# Side-chain substitutions in a minibinder against BTBD19

The target is human BTB/POZ domain-containing protein 19 (BTBD19).

Target sequence: MEPLGLVVHGKAEPFSAALRSLVNNPRYSDVCFVVGQERQEVFAHRCLLACRCNFFQRLLGTEPGPGVPSPVVLSTVPTEAFLAVLEFLYTNSVKLYRHSVLEVLTAAVEYGLEELRELCLQFVVKVLDVDLVCEALQVAVTFGLGQLQERCVAFIEAHSQEALRTRGFLELSAAALLPLLRSDKLCVDEAELVRAARSWARVGAAVLERPVAEVAAPVVKELRLALLAPAELSALEEQNRQEPLIPVEQIVEAWKCHALRRGDEARGAPCRRRRGTLPREHHRFLDLSFK

Starting binder: SKTVMIRIFAWRHSPEEIIRYAWEEAREYAEEGYEVFILIYGGTEEELRRILEALKELLEKAGLKVRVEVEDGYIWIEARE

In silico complex, binder last:
Amino acid sequence: MEPLGLVVHGKAEPFSAALRSLVNNPRYSDVCFVVGQERQEVFAHRCLLACRCNFFQRLLGTEPGPGVPSPVVLSTVPTEAFLAVLEFLYTNSVKLYRHSVLEVLTAAVEYGLEELRELCLQFVVKVLDVDLVCEALQVAVTFGLGQLQERCVAFIEAHSQEALRTRGFLELSAAALLPLLRSDKLCVDEAELVRAARSWARVGAAVLERPVAEVAAPVVKELRLALLAPAELSALEEQNRQEPLIPVEQIVEAWKCHALRRGDEARGAPCRRRRGTLPREHHRFLDLSFK
Amino acid sequence: SKTVMIRIFAWRHSPEEIIRYAWEEAREYAEEGYEVFILIYGGTEEELRRILEALKELLEKAGLKVRVEVEDGYIWIEARE
């Protein structure tokens, strides 16, 4: 039997405060980061980084150079987010803010900081709003954060019209837009959704230097064109002639649904009305609930 | 040794813009003796493949030793002398 002993603990706040005093402090530092577009210098201590974070252990290696600390450039991480990561590594605590939490979350994922990632996720969910949700969705899809993705999609479903008008929506990747377009729960009329998709594709076309149709190709099949009224389909055809968005074959399939009066799931295009929208006269032959 | 990590979100830029930016930054730092790490997130598998092939070719032509890792949804490029 081991000798009897008792673990005792000093006060946490003075200990944490002492370590916090070393954040971005050149005293005893042996590494210098240059972060963000401003190329801000941030001093750090290899022992704390390496013991708390495998990413930094691999990035920095085991041997500091003699003399002056070797620079490590982190080109696009904002200084505020990087300092938050350091504070967490040094003190096991950090104050999170709505304006920076997505960048802190991104860094936590990149650096493999699982606990900080979870703390950031909890905070993002608490501060989620219309102006943040699409950027949060993009982060969730980019890094495979399933719970955050589900919360963002649910939020957008509840605030569909507002969310689709945000700059964050226009800046979504195709991969992030797909879960939205697949949702039966969007409270947006399909004609409005087609217009939102065109606006999204135009922004993507300008940014990616590609035709609108190429940008839209990964997502357009999720648009439920059979739900459009014949006048709306006709208008879409004219718009498509001027600025191609949707393959002609998809428009033809929508016309066939109207002409044959069939809501047949075997045709491969979703015909189901989005739950938050009102039924329209031309939907009655498409709605499977009447079978 | 010196290290630089360049992070790029692919959906915010054209593949051609990404290649140009990453190449110019990597070349400049490598000329100053840095070991260069490039992380590119997002984009389609085809876009990432195009970017990877172009950057690897440019970096190797510049005389750098290139190691690449391809993961689901991102690429990691390491270049050094």
């Amino acid at each position: 039997m081991e000798p009897l002993g008792l673990v005792v603990h000093g006060k946490a706040e003075p200990f944490s405060a002492a370590l916090r005093s070393l954040v971005n402090n050149p005293r005893y530092s042996d590494v210098c980061f240059v972060v963000g577009q401003e190329r801000q210098e941030v001093f750090a201590h290899r022992c704390l980084l390496a013991c708390r974070c495998n990413f930094f252990q691999r990035l920095l290696g085991t041997e500091p150079g003699p003399g002056v600390p070797s620079p490590v450039v982190l080109s696009t991480v904002p200084t505020e987010a990087f300092l938050a990561v350091l504070e967490f590594l040094y003190t096991n605590s950090v104050k999170l803010y709505r304006h920076s939490v997505l960048e802190v979350l991104t860094a936590a994922v990149e650096y493999g900081l699982e606990e900080l990632r979870e703390l950031c996720l909890q905070f993002v969910v608490k501060v989620l709003d219309v102006d943040l949700v699409c950027e949060a969705l993009q982060v969730a899809v980019t890094f495979g954060l399933g719970q955050l993705q589900e919360r963002c999609v649910a939020f957008i479903e509840a605030h569909s019209q507002e969310a689709l008008r945000t700059r964050g929506f226009l800046e979504l990747s195709a991969a992030a837009l797909l879960p939205l377009l697949r949702s039966d729960k969007l409270c947006v009329d399909e004609a409005e959704l087609v217009r939102a998709a065109r606006s999204w594709a135009r922004v993507g076309a300008a940014v990616l230097e590609r035709p609108v149709a190429e940008v839209a190709a990964p997502v357009v099949k999720e648009l439920r064109l059979a739900l459009l009224a014949p006048a709306e389909l006709s208008a879409l055809e004219e718009q498509n002639r001027q600025e191609p968005l949707i393959p002609v074959e998809q428009i033809v399939e929508a016309w066939k649904c109207h002409a044959l009066r069939r809501g047949d799931e075997a045709r491969g295009a979703p015909c189901r009305r989005r739950r938050g929208t009102l039924p329209r006269e031309h939907h009655r032959f498409l709605d499977l609930s009447f079978k | 040794s010196k290290t630089v990590m360049i992070r790029i979100f692919a959906w915010r830029h054209s593949p051609e813009e990404i290649i140009r930016y990453a190449w110019e930054e990597a070349r400049e730092y490598a000329e100053e003796g840095y070991e260069v790490f490039i992380l590119i997130y997002g984009g389609t598998e085809e876009e990432l493949r195009r970017i990877l092939e172009a950057l690897k070719e440019l970096l190797e032509k510049a005389g750098l030793k290139v190691r690449v890792e391809v993961e689901d949804g991102y690429i990691w490029i390491e270049a050094r002398e």

All structures and outcomes here are computed predictions, with no binding measured.

## Round 1: M5F, S14M and Y41R

Substituting M to F at position 5, S to M at position 14 and Y to R at position 41 ranks slightly worse than the starting baseline. In the binder's first strand, F5 touches target F55 and L74, as methionine does. Loop residue M14 reaches target R210, while R41, in the second strand, trades target E110 for T142. The cost cannot be assigned to one substitution.

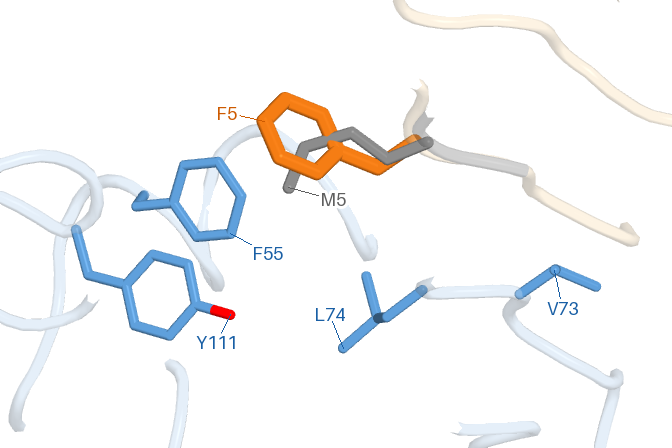
M5F, with the old side chain gray, the new one orange, and target F55, V73, L74 and Y111 blue. Here and below, any dashes link polar atoms that lie close in one sampled model; only those that persist from model to model count as bonds in the text.

## Round 2: M5F

Alone, M to F at position 5 ranks worse. F5 adds backbone hydrogen bonding to target S75, but binder T3 loses its contacts with target P71 and V72. In this background, the rigid ring may unsettle the beginning of the strand.

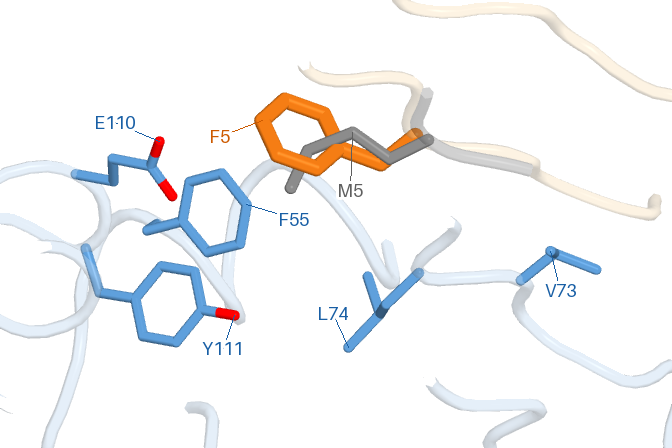
M5F beside target F55, V73 and L74.

## Round 3: T3I, F9W and E17R

With T to I at position 3, F to W at position 9 and E to R at position 17, the design ranks far better and becomes the baseline. In the first strand, I3 retains threonine's contacts, while the larger W9 settles against target T106, T142 and F143, a patch phenylalanine only grazes. R17, in the first helix, forms a salt bridge with target E209. Fuller packing and complementary charge are both plausible contributors, though neither is isolated.

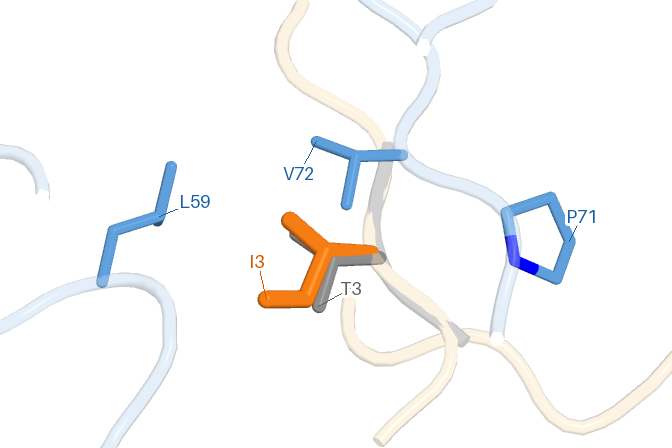
T3I beside target L59, P71 and V72.

## Round 4: I3Q

Changing I to Q at position 3 ranks about the same, so the baseline stands. Glutamine still lies against target L59 and V72 and adds a hydrogen bond to the L59 backbone, suggesting that this site tolerates a polar tip.

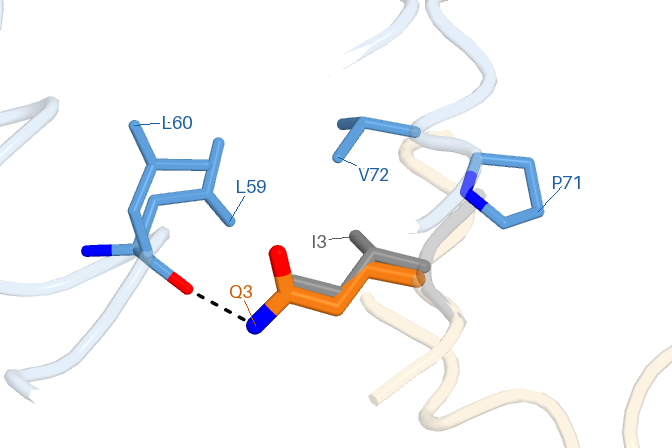
I3Q near target L59, L60, P71 and V72.

## Round 5: M5F and R12K

Pairing M to F at position 5 with R to K at position 12 leaves the ranking essentially unchanged, and neither is kept. F5 loses methionine's contact with target L59. At loop position 12, either basic residue only skims target V207 and L208.

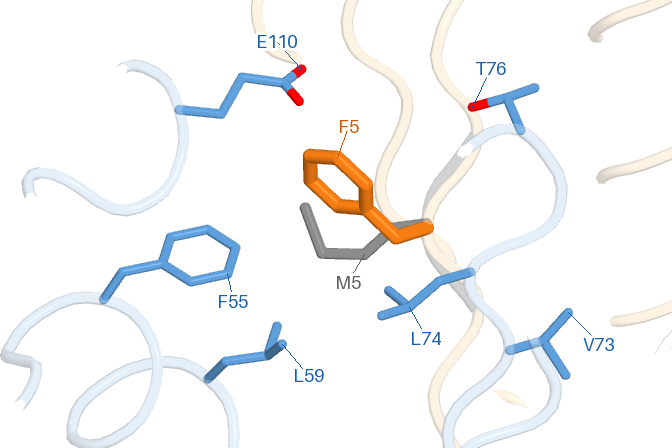
M5F among target F55, L59, V73 and L74.

## Round 6: M5F

On its own, M to F at position 5 ranks roughly level with the baseline and is set aside. The ring preserves packing with target F55, L59 and L74, and the backbone gains bonding to target S75, but binder W9 parts from target T142. The contrast with round 2 suggests that this substitution depends on its background.

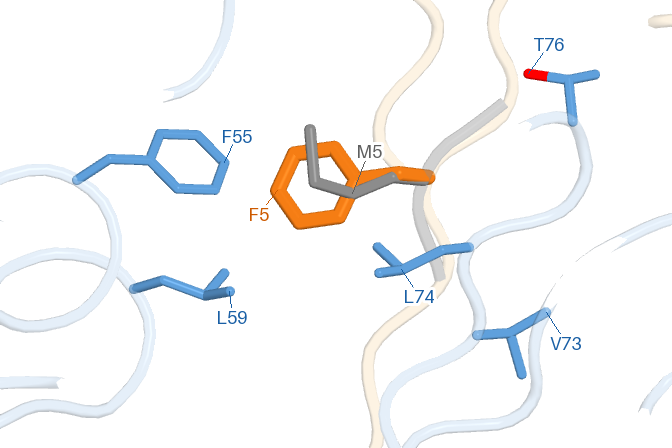
M5F with target F55, L59, L74 and T76.

## Round 7: L39R

The substitution L to R at position 39 ranks better and is carried forward. Leucine, in the second strand, scarcely reaches target E110. Arginine lies against that glutamate, forms a salt bridge with it and hydrogen-bonds to its backbone. Added length and positive charge probably explain the gain.

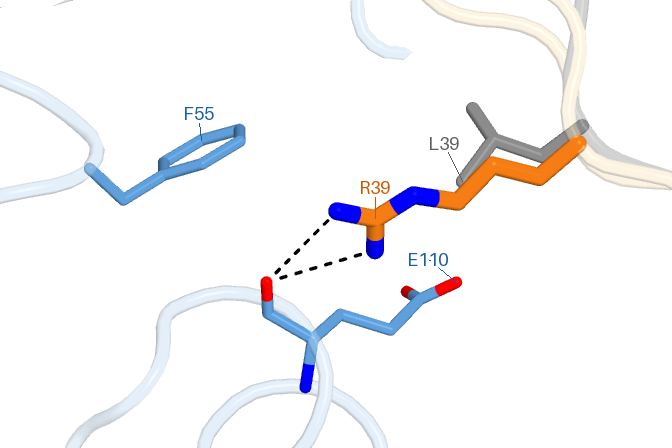
L39R beside target F55 and E110.

## Round 8: F37W, E45P and R50E

Together, F to W at position 37, E to P at position 45 and R to E at position 50 rank about the same and are dropped. In the second strand, W37 extends packing from target L59 to F55 and R58, but binder I3 loses target P71 and V72, perhaps offsetting this. Positions 45 and 50, in the second helix, make no lasting target contact before or after.

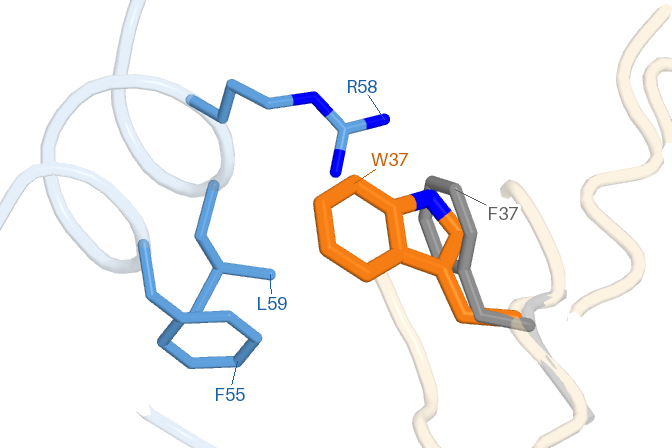
F37W beside target F55, R58 and L59.

## Round 9: R12K and E25M

After R to K at position 12 and E to M at position 25, the ranking hardly moves and the baseline stays. K12 remains peripheral, near target V207, and neither residue at position 25, in the first helix, steadily engages the target.

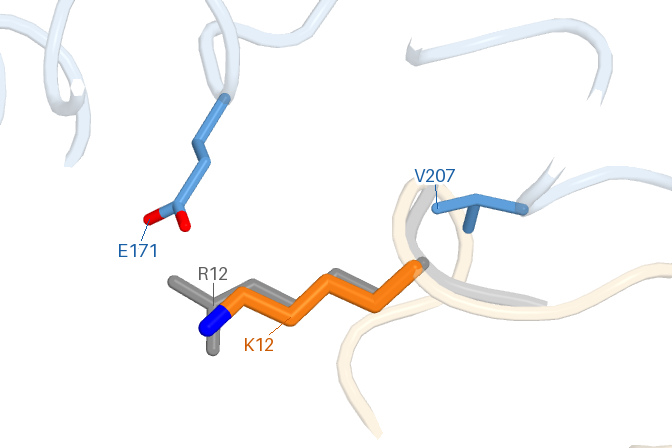
R12K near target E171 and V207.

## Round 10: K2E, R12K and Y21W

Combining K to E at position 2, R to K at position 12 and Y to W at position 21 gives a near tie, and none is retained. First-strand position 2 rests on target P71 with either charge. K12 stays marginal, and position 21, in the first helix, remains without stable target contact.

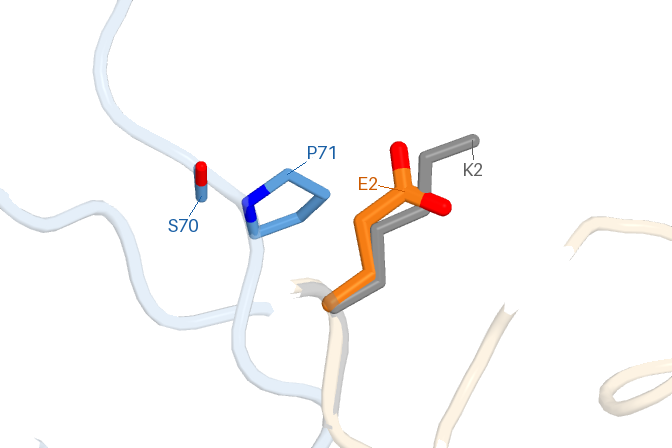
K2E beside target S70 and P71.

## Round 11: S1M, I3F and F37W

A design carrying S to M at position 1, I to F at position 3 and F to W at position 37 ranks worse and is discarded. The terminal M1 reaches target L60, but F3 loses packing with target V72 and backbone pairing with P71. F3 and W37 both lean on target L59, so crowding is a possible cause.

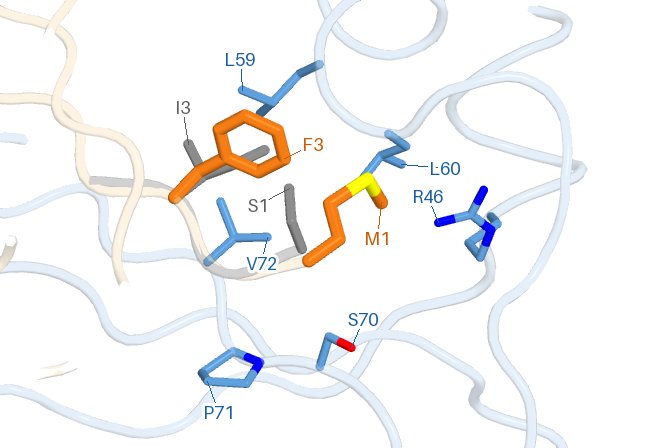
I3F and S1M near target L59, L60, P71 and V72.

## Round 12: I3F, M5F and E71K

Substituting I to F at position 3, M to F at position 5 and E to K at position 71 ranks slightly better, and all three enter the baseline. Here F3 keeps isoleucine's contacts, while F5 adds target V72 to those of methionine. The neighbouring rings may cover this hydrophobic surface more fully, although their effects are not separated. Binder position 71, in the third strand, has no persistent target contact with either charge.

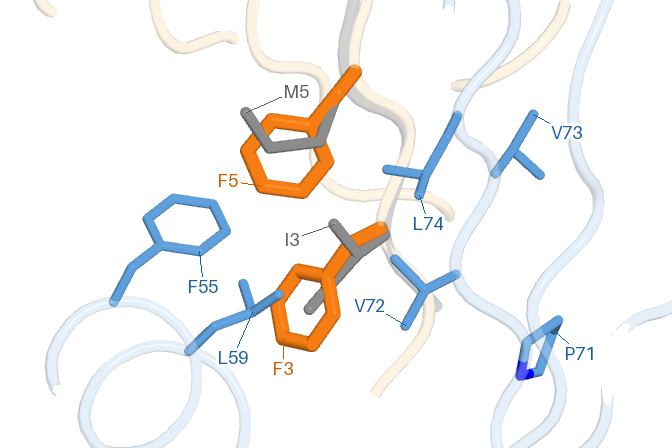
M5F and I3F among target F55, L59, V72 and L74.

## Round 13: R7N, W9L and Y41S

With R to N at position 7, W to L at position 9 and Y to S at position 41, the design ranks far worse, leaving the baseline in place. First-strand N7 hydrogen-bonds to target E110 but lacks arginine's salt bridge. L9 loses target T142, and S41 gives up tyrosine's packing against target E110, T142 and F143. The binder shifts and its strand pairing rearranges, suggesting that the larger side chains jointly hold it in position.

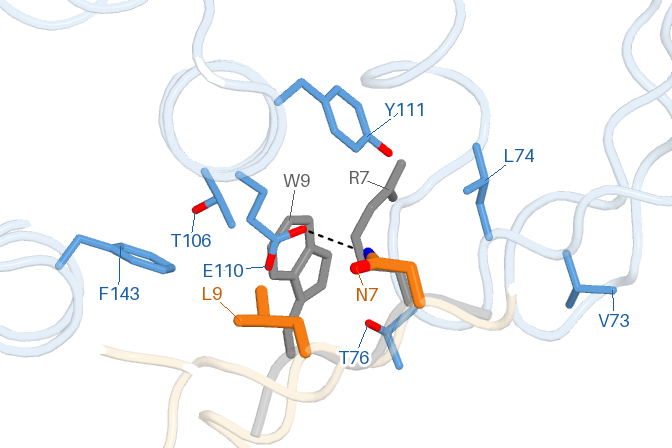
R7N and W9L near target T76, T106, E110 and F143, with the old binder overlaid on the new pose.

## Round 14: K2T and F3I

Changing K to T at position 2 and F to I at position 3 ranks worse, and neither is adopted. Position 2 moves from target P71 to S70, I3 loses backbone pairing with target P71, and binder F5 loses target L59 and V72. Since isoleucine supports that pairing in earlier baselines, the penalty may reflect T2 or the combination with F5.

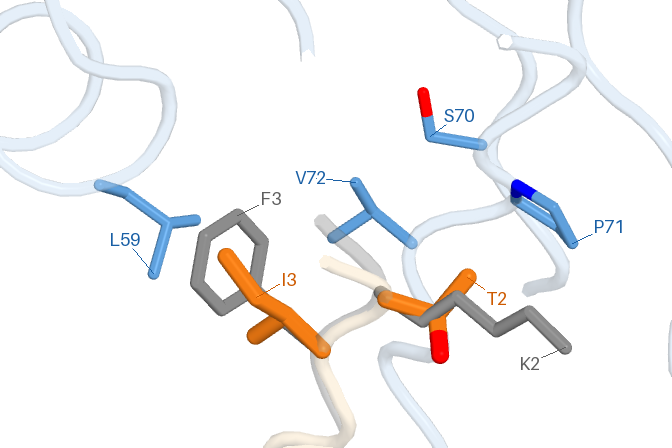
F3I and K2T beside target L59, S70, P71 and V72.

## The resulting design

The best design comes from round 12 and ranks far better than the start, with a confidently predicted interface. It carries T3F, M5F, F9W, E17R, L39R and E71K.

Final binder: SKFVFIRIWAWRHSPERIIRYAWEEAREYAEEGYEVFIRIYGGTEEELRRILEALKELLEKAGLKVRVEVKDGYIWIEARE

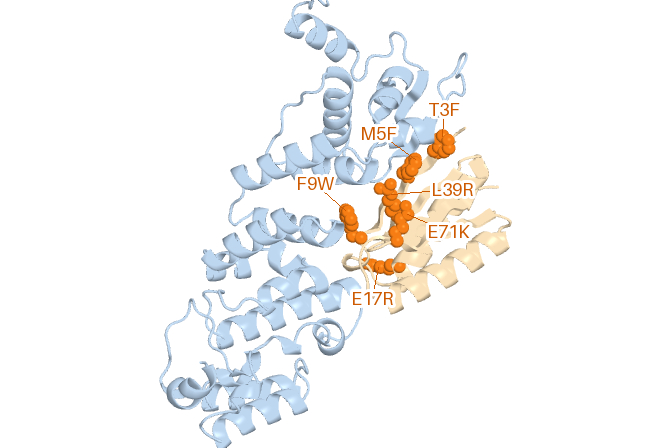
The final complex, with the target pale blue, the binder pale orange and side chains that differ from the start as orange spheres.

The predictions favor a first strand that pairs with the target backbone at P71, V73 and S75, with hydrophobic side chains at binder positions 3 and 5 covering target F55, L59, V72 and L74. Phenylalanines suit these positions together, but no design with only one of them improves on its baseline.

Large aromatics are favored at binder positions 9 and 41, against target T142 and F143. So are arginines facing acidic residues: binder R7 and R39 at target E110, and binder R17 at target E209. Binder W11, Y29 and Y34 also line the modelled interface, though they are never varied.

The predictions argue against shrinking positions 7, 9 and 41 together, and against substitutions that pull the first strand away from target P71. Those at peripheral binder positions, such as 12, 21 and 25, show no evident benefit.